Student: What is the target, and where does the binder sit?

Tutor: It is PurQ, a subunit of bacterial phosphoribosylformylglycinamidine synthase, an enzyme of purine synthesis. A nanobody sits against a helix near its C-terminus and the preceding loop. All structures and binding outcomes here are computed estimates, not measurements.

Student: Here are the sequences, each numbered sequentially rather than by an antibody scheme.

Target: MREQGGLVLGIGNGFQVLLEAGLLAGALRRNEIPRFRCHDVFLKVENNTLPFTNSYRRGEVISVPIAHGEGNYYIDHQELIKMEQQGQVVFRYCTEAGEIASEANPNGSVGNIAGICSKKGNVLGLMPHPERCAEEILGNTAGLHIFLSILNWLGINRQEGVTVHG

Starting nanobody, our initial baseline: QVQLVESGGGLVQAGGSLRLSCVVSGSVPNVIAYGWYRQAPGKQRELVAAIVRDRLINYVDSVKGRFTISKDNAKKTVYLQMNSLKPEDTADYFCNLLRFDGGLKAVWGQGTQVTVSS

This is the structural model for those sequences.
């Protein structure tokens, strides 16, 4: 029996849905005090081998809007080690220079984690909103490469469904 | 209810030009991206050109400088202008779009054949 080849993408509240459904490991916790209210955060691409990330370079730093008041990512230490070893950390908050620093972390997420995938790589959850890159007056298209990556993936695979929660 | 219909394919001599058209019919809210793909015999379908959110335009390396993707919102049409055509460009060409409709969904056209003769 073969699993459905579709992709699942959860953004912001959609990320919460995926975590509650058990499709992704970990949880979101409510922020006590927001660290900043910037419309843009910097993300480091930790894994560029997925259907969602194949048009990025590994280690690339991208700027993506984040919604005010969304929660922070948490997972226990032992599970974090497993997830890192399995390449399931996809994006981390970073400085503009790509340094994984606590001051670049807008919400206190464990390991500066901004986005993760399932073990198979067909489910991606992230807190920042790459779909909103075109909504800003800045000429920033870096977050749109997630959708370009999906287009690349669709060329190789059958017409599979893509589900987005957000 | 959304349909994509490609046209403009045909036989052309190497060095020549063709313009492919992809007409979108039906109500199509919340389109994220348009793409042109090609599939040569015995090969996988590959993305040739894309427009994402009217801001990011991308081409596969083999067609850069020769192909141009564009769209006309009033005509609900996406174009692929193909110049300096080579025999290696011979393929079935397909357009698609990605849209939000209870999720992110792809819609495909049926394709148009391009044959480039030497």
């Amino acid at each position: 029996m073969r699993e459905q080849g579709g992709l699942v993408l959860g953004i912001g509240n959609g990320f919460q849905v995926l975590l509650e459904a058990g499709l992704l490991a970990g949880a979101l916790r409510r922020n006590e005090i927001p660290r900043f209210r910037c419309h843009d955060v910097f993300l480091k691409v930790e894994n560029n081998t997925l259907p969602f990330t194949n048009s990025y370079r590994r280690g690339e730093v991208i700027s993506v809007p984040i919604a005010h008041g969304e929660g922070n990512y948490y997972i226990d230490h032992q599970e974090l080690i497993k997830m890192e070893q399995q390449g399931q950390v996809v994006f981390r908050y970073c400085t503009e220079a790509g340094e994984i620093a606590s001051e670049a972390n807008p919400n206190g997420s464990v390991g500066n984690i901004a986005g993760i995938c399932s073990k198979k790589g067909n489910v991606l959850g992230l807190m920042p909103h790459p779909e909103r890159c075109a909504e800003e007056i800045l000429g920033n298209t870096a977050g749109l490469h997630i959708f370009l990556s999906i287009l690349n993936w669709l060329g190789i695979n059958r017409q599979e469904g893509v589900t987005v929660h957000g | 209810q959304v349909q994509l219909v490609e046209s403009g394919g045909g036989l052309v001599q190497a060095g020549g030009s063709l313009r492919l058209s992809c007409v979108v019919s039906g109500s199509v809210p919340n389109v994220i991206a348009y793409g042109w793909y090609r599939q040569a015999p015995g090969k996988q379908r590959e993305l040739v050109a894309a427009i994402v959110r009217d801001r990011l335009i991308n081409y596969v390396d083999s067609v850069k400088g020769r192909f141009t993707i564009s769209k006309d919102n009033a005509k609900k049409t996406v174009y692929l202008q193909m110049n300096s055509l080579k025999p290696e460009d011979t393929a079935d060409y397909f357009c698609n779009l990605l849209r939000f409709d209870g999720g992110l969904k792809a819609v495909w056209g049926q394709g148009t054949q391009v044959t480039v003769s030497s």

The first trial edits the binder's CDR3: leucine 98 to methionine and glycine 103 to valine. What happens?

Tutor: Predicted binding is essentially unchanged. Met98 keeps leucine's contact with the target's Leu151 and adds Phe147, while Val103 reaches the target's Thr163. The extra contacts bring no evident benefit, and the baseline stays.

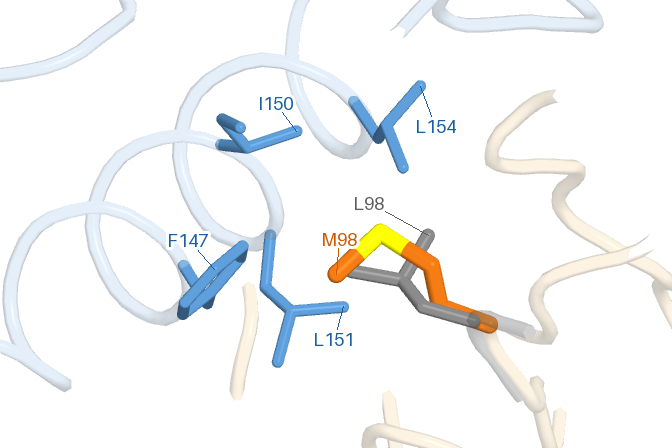
Leucine 98 to methionine near the target's Phe147 and Leu151, with old side chains gray, new ones orange and target residues blue. Here and below, any dashes link polar atoms that lie close in one sampled model; some don't hold up in repeat predictions, and the text doesn't count them.

Student: What about valine 52 to lysine with leucine 56 to glutamine, in CDR2?

Tutor: That is a large predicted loss, with no reliable docking. The original residues lie against hydrophobic target side chains, including Leu144, Phe147 and Leu148. Burying a charge or an amide there is probably costly, though either edit could be responsible.

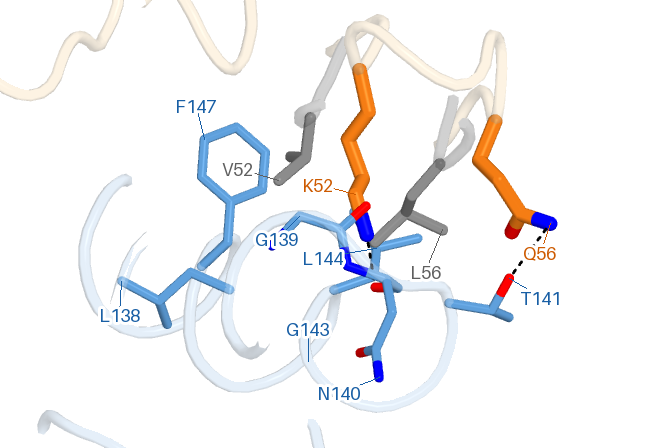
Valine 52 to lysine and leucine 56 to glutamine, near the target's Leu144 and Phe147.

Student: And leucine 56 to threonine with leucine 98 to alanine?

Tutor: The pair is expected to hurt greatly, and the binder's placement becomes uncertain. Both edits shorten side chains that meet the target's helix, perhaps removing too much nonpolar surface at once.

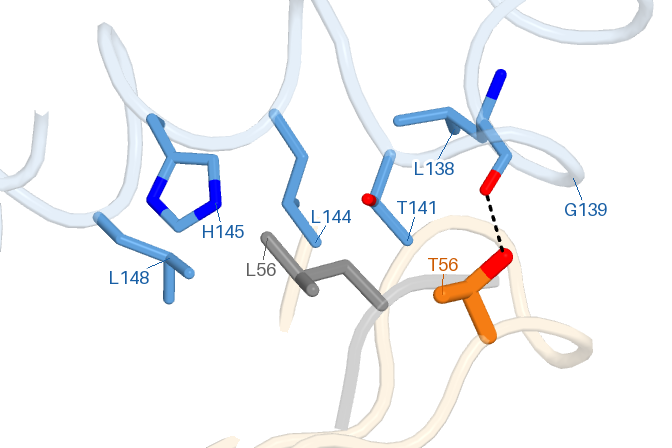
Leucine 56 to threonine, beside the target's Leu144, His145 and Leu148.

Student: Suppose the only edit is leucine 56 to proline.

Tutor: The prediction hardly moves, so the baseline stands. Leucine touches the target's Thr141, Leu144, His145 and Leu148, whereas proline makes no consistent contact. Those contacts appear dispensable, and the model leaves it unclear why.

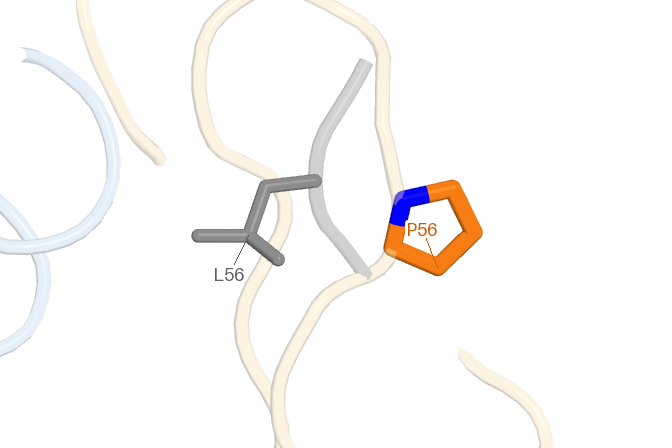
Leucine 56 to proline, with the old binder overlaid on the new pose.

Student: How does alanine 33 to valine fare, in CDR1?

Tutor: It is predicted to diminish binding sharply. Alanine grazes the target's Leu151 and valine presses against it, but the binder loses contacts with the target's Ala134, Phe147 and Asn152. A branched side chain may crowd this spot and unseat its neighbors.

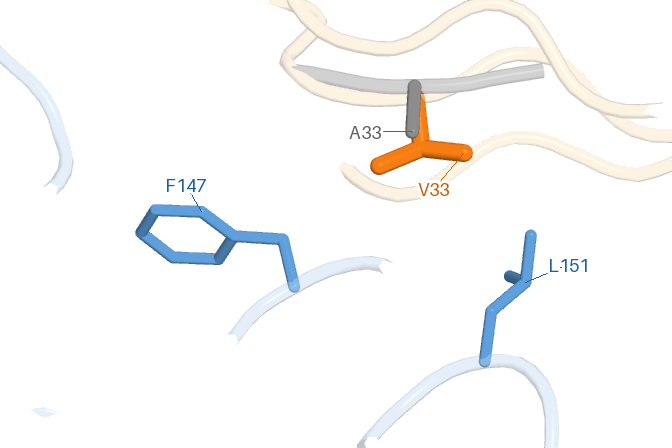
Alanine 33 to valine, near the target's Phe147 and Leu151.

Student: Take arginine 55 to glutamine in CDR2, leucine 56 to threonine and leucine 98 to valine.

Tutor: Together they give a large predicted loss. The binder shifts: Gln55 lacks arginine's hydrogen bond to the target's Ala134 backbone, Thr56 has no lasting contact, and Arg53 lets go of the target's Glu131. Val98 still meets the target's Leu151. No single edit can be blamed.

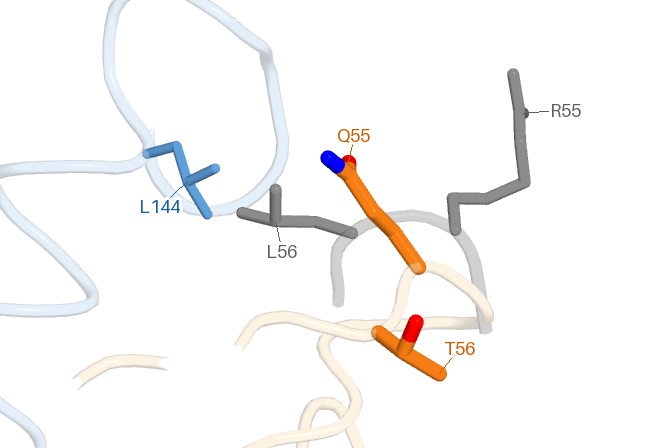
Arginine 55 to glutamine and leucine 56 to threonine, near the target's Leu144.

Student: What of arginine 55 to serine, leucine 56 to glutamine and leucine 98 to serine?

Tutor: These are expected to hurt badly, leaving no dependable pose. Two leucines facing the target's helix become polar, which plausibly suits its oily surface poorly.

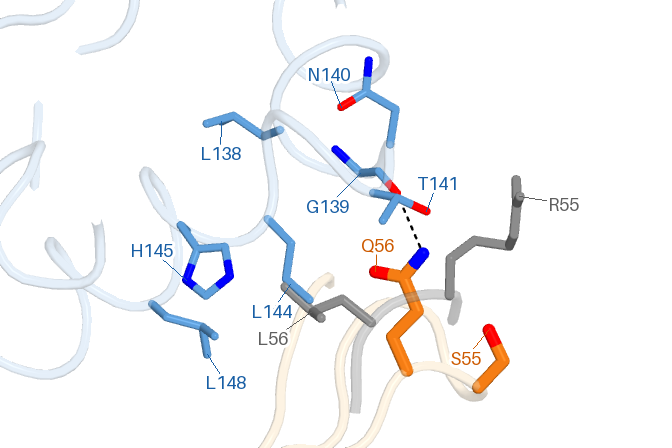
Leucine 56 to glutamine and arginine 55 to serine, near the target's Thr141, Leu144 and Leu148.

Student: And alanine 33 to lysine, arginine 53 to leucine in CDR2, and leucine 98 to valine?

Tutor: Another large predicted loss, again without a trustworthy pose. Lysine brings bulk and charge where even valine fares poorly, and Leu53 cannot make arginine's side-chain hydrogen bond to the target's Glu131 backbone. Any of the three may contribute, and the starting design remains the baseline.

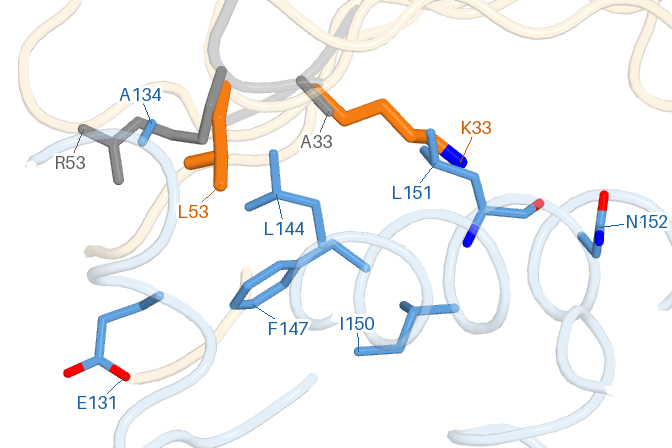
Arginine 53 to leucine and alanine 33 to lysine, overlaid on the earlier pose near the target's Glu131 and Leu151.

Student: How about valine 52 to isoleucine, with lysine 105 to methionine in CDR3?

Tutor: This is predicted to boost binding and becomes the baseline. Ile52 keeps the target's Leu144 and Phe147 and also reaches Leu148 and Leu151. Lys105 only brushes the target's Val162, and Met105 has no stable contact. Better filling of the hydrophobic patch is a plausible reason, but the edits are not separated.

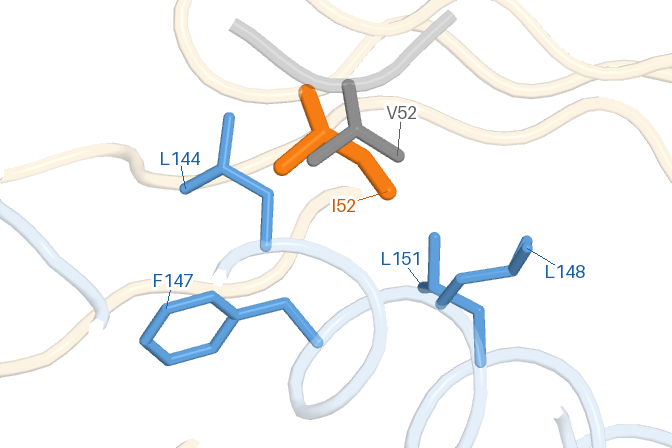
Valine 52 to isoleucine, among the target's Leu144, Phe147, Leu148 and Leu151.

Student: What follows from isoleucine 32 to arginine in CDR1, with asparagine 58 to isoleucine in CDR2?

Tutor: Predicted binding diminishes greatly. Arg32 gives up isoleucine's contact with the target's Phe147, while Ile58 meets the target's Leu148 as asparagine does. The lost nonpolar contact is a suspect, though not an isolated one.

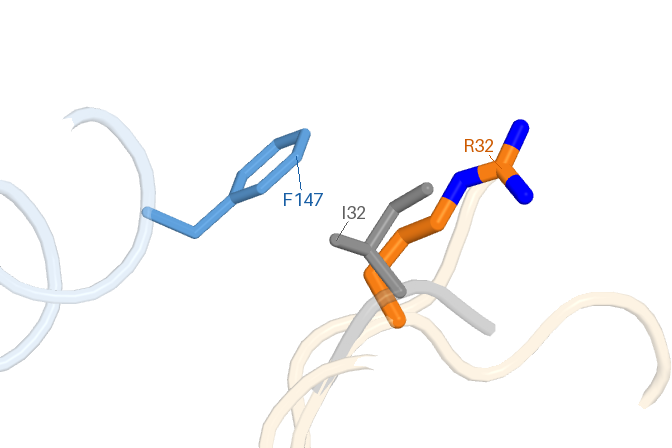
Isoleucine 32 to arginine, near the target's Phe147.

Student: And arginine 55 to leucine alone?

Tutor: It is predicted to be neutral and is not kept. Arginine rests on the target's Ala134, and leucine only skims Ala134 and Thr141. The charge seems unnecessary here.

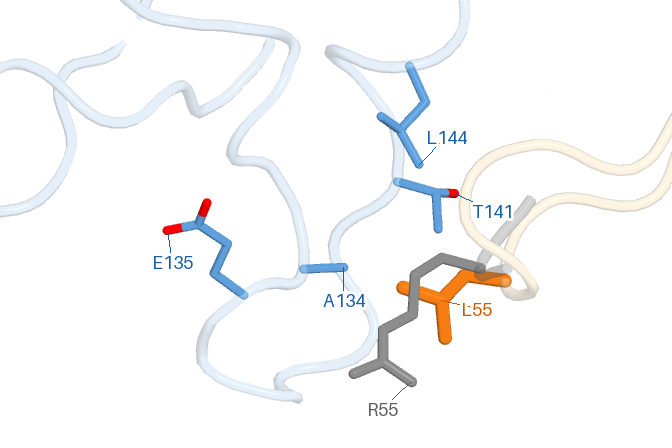
Arginine 55 to leucine, near the target's Ala134 and Thr141.

Student: What about asparagine 58 to tyrosine?

Tutor: It is expected neither to help nor to hurt, so asparagine stays. Both lie against the target's Leu148, and the ring finds no additional partner.

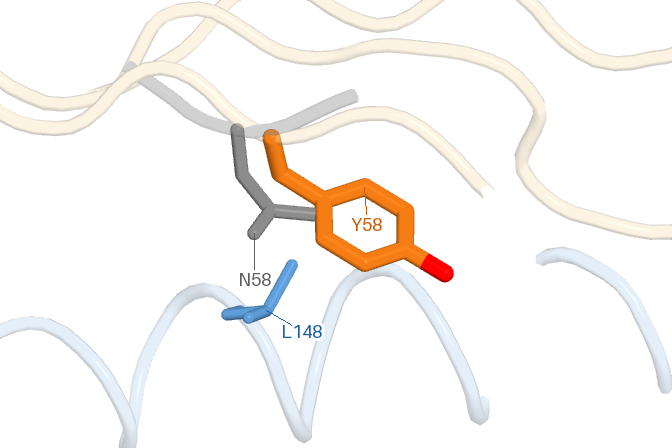
Asparagine 58 to tyrosine, beside the target's Leu148.

Student: And alanine 106 to isoleucine, in CDR3?

Tutor: That edit is a predicted gain and joins the baseline. Alanine scarcely reaches the target's Leu154, while isoleucine nestles against both Leu154 and Gln4, probably filling spare room. The binder's Phe100 also picks up the target's Ile11, although other contacts with the target's Leu151 are lost.

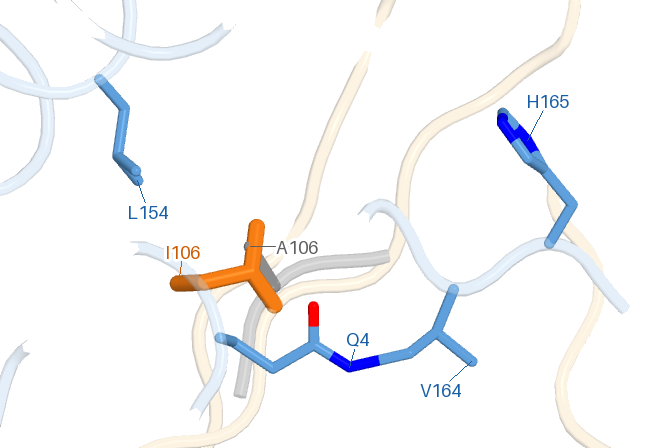
Alanine 106 to isoleucine, near the target's Gln4 and Leu154.

Student: Do arginine 55 to phenylalanine and glycine 103 to tyrosine change anything?

Tutor: Predicted binding stays level, and neither is kept. Phe55 lies on the target's Ala134 as arginine does, and Tyr103, like glycine, finds no steady partner. Size alone seems to earn nothing.

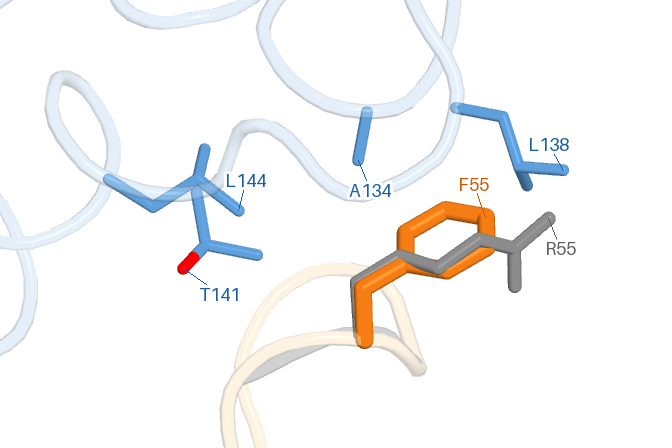
Arginine 55 to phenylalanine, near the target's Ala134 and Leu138.

Student: What about arginine 53 to lysine, with phenylalanine 100 to leucine and glycine 103 to leucine in CDR3?

Tutor: The trio is expected to help and becomes the baseline. Lys53 preserves the salt bridge to the target's Glu135 and adds a hydrogen bond to the Glu131 backbone. Leu100 keeps the target's Ile11 while trading Leu9 for Glu131. Leu103 reaches the target's Gly14 and Leu18, where glycine has no firm contact. This trial alone cannot divide the credit.

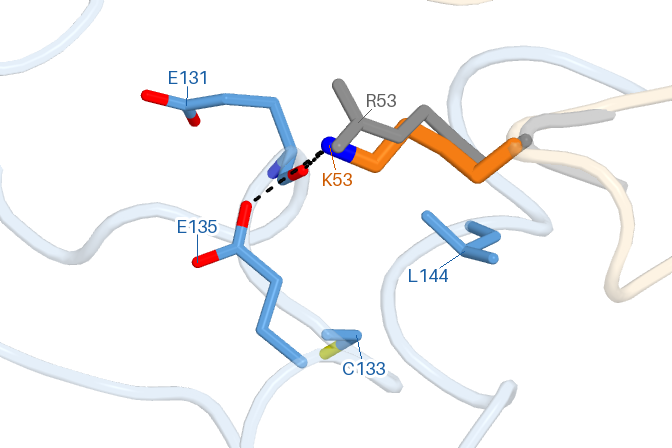
Arginine 53 to lysine, near the target's Glu131 and Glu135.

Student: And leucine 104 to phenylalanine, also in CDR3?

Tutor: The result is a large predicted loss. Leu104 lies against the target's Leu9, and their backbones share a hydrogen bond. Phe104 meets the target's Ile150 instead, and the backbone bond between the binder's Gly102 and the target's Ile11 disappears too. The ring seems to pry the loop off this target strand.

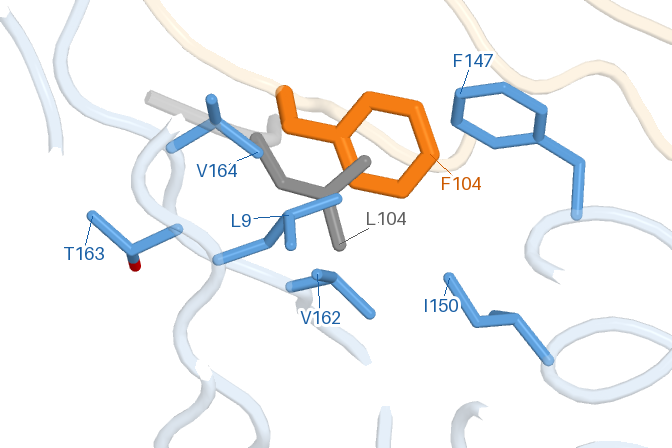
Leucine 104 to phenylalanine, near the target's Leu9 and Ile150.

Student: What happens with leucine 103 to glycine?

Tutor: This reversal is predicted to diminish binding, so leucine stays. Contacts with the target's Gly14 and Leu18 vanish, as does the binder's Gly102 bond to the target's Ile11. Leu103 thus appears to contribute in its own right, perhaps by anchoring the loop.

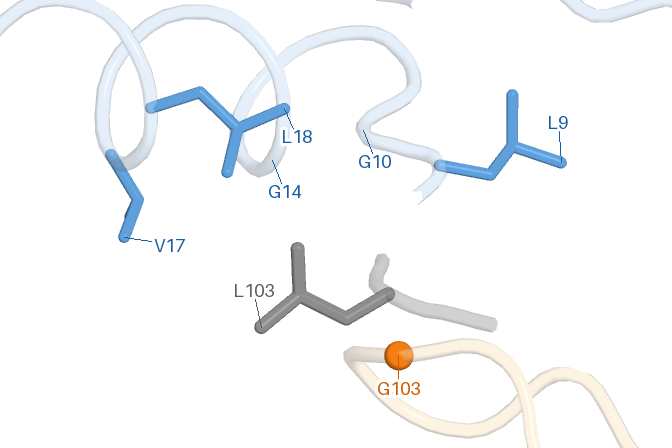
Leucine 103 to glycine, near the target's Gly14 and Leu18.

Student: Which design comes out best?

Tutor: The one carrying Ile52, Lys53, Leu100, Leu103, Met105 and Ile106, a large predicted gain over the start, with a confidently modelled interface.

Final nanobody: QVQLVESGGGLVQAGGSLRLSCVVSGSVPNVIAYGWYRQAPGKQRELVAAIIKDRLINYVDSVKGRFTISKDNAKKTVYLQMNSLKPEDTADYFCNLLRLDGLLMIVWGQGTQVTVSS

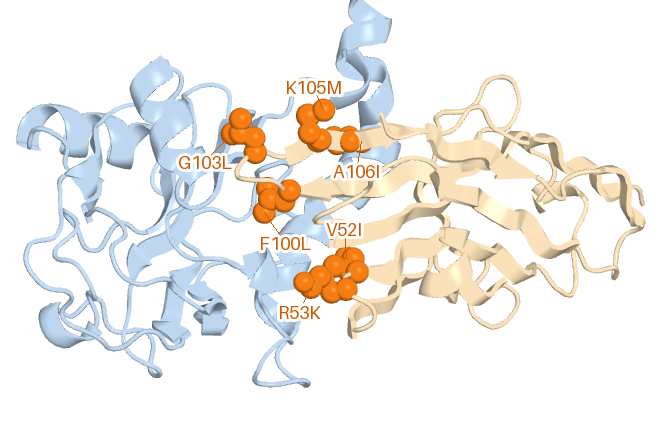
The final complex, with the target pale blue, the binder pale orange and side chains that differ from the start as orange spheres.

Student: So what does this target want from a binder?

Tutor: The predictions favor well-fitted aliphatic side chains at binder positions 32, 52, 98 and 106, covering the target's helix from Leu144 to Leu154, with framework Tyr37, Leu47 and Trp108 alongside. They favor leucines at binder positions 103 and 104, with CDR3 hydrogen-bonded to the backbone of the target's Leu9 and Ile11. A positive residue at binder position 53 suits the target's Glu135, while binder positions 55 and 58 appear tolerant.

They disfavor enlarging the binder's Ala33 or putting phenylalanine at 104. Less certainly, since those edits come in groups, they disfavor charge at binder positions 32 and 52, polar residues at 56, and shrinking 98.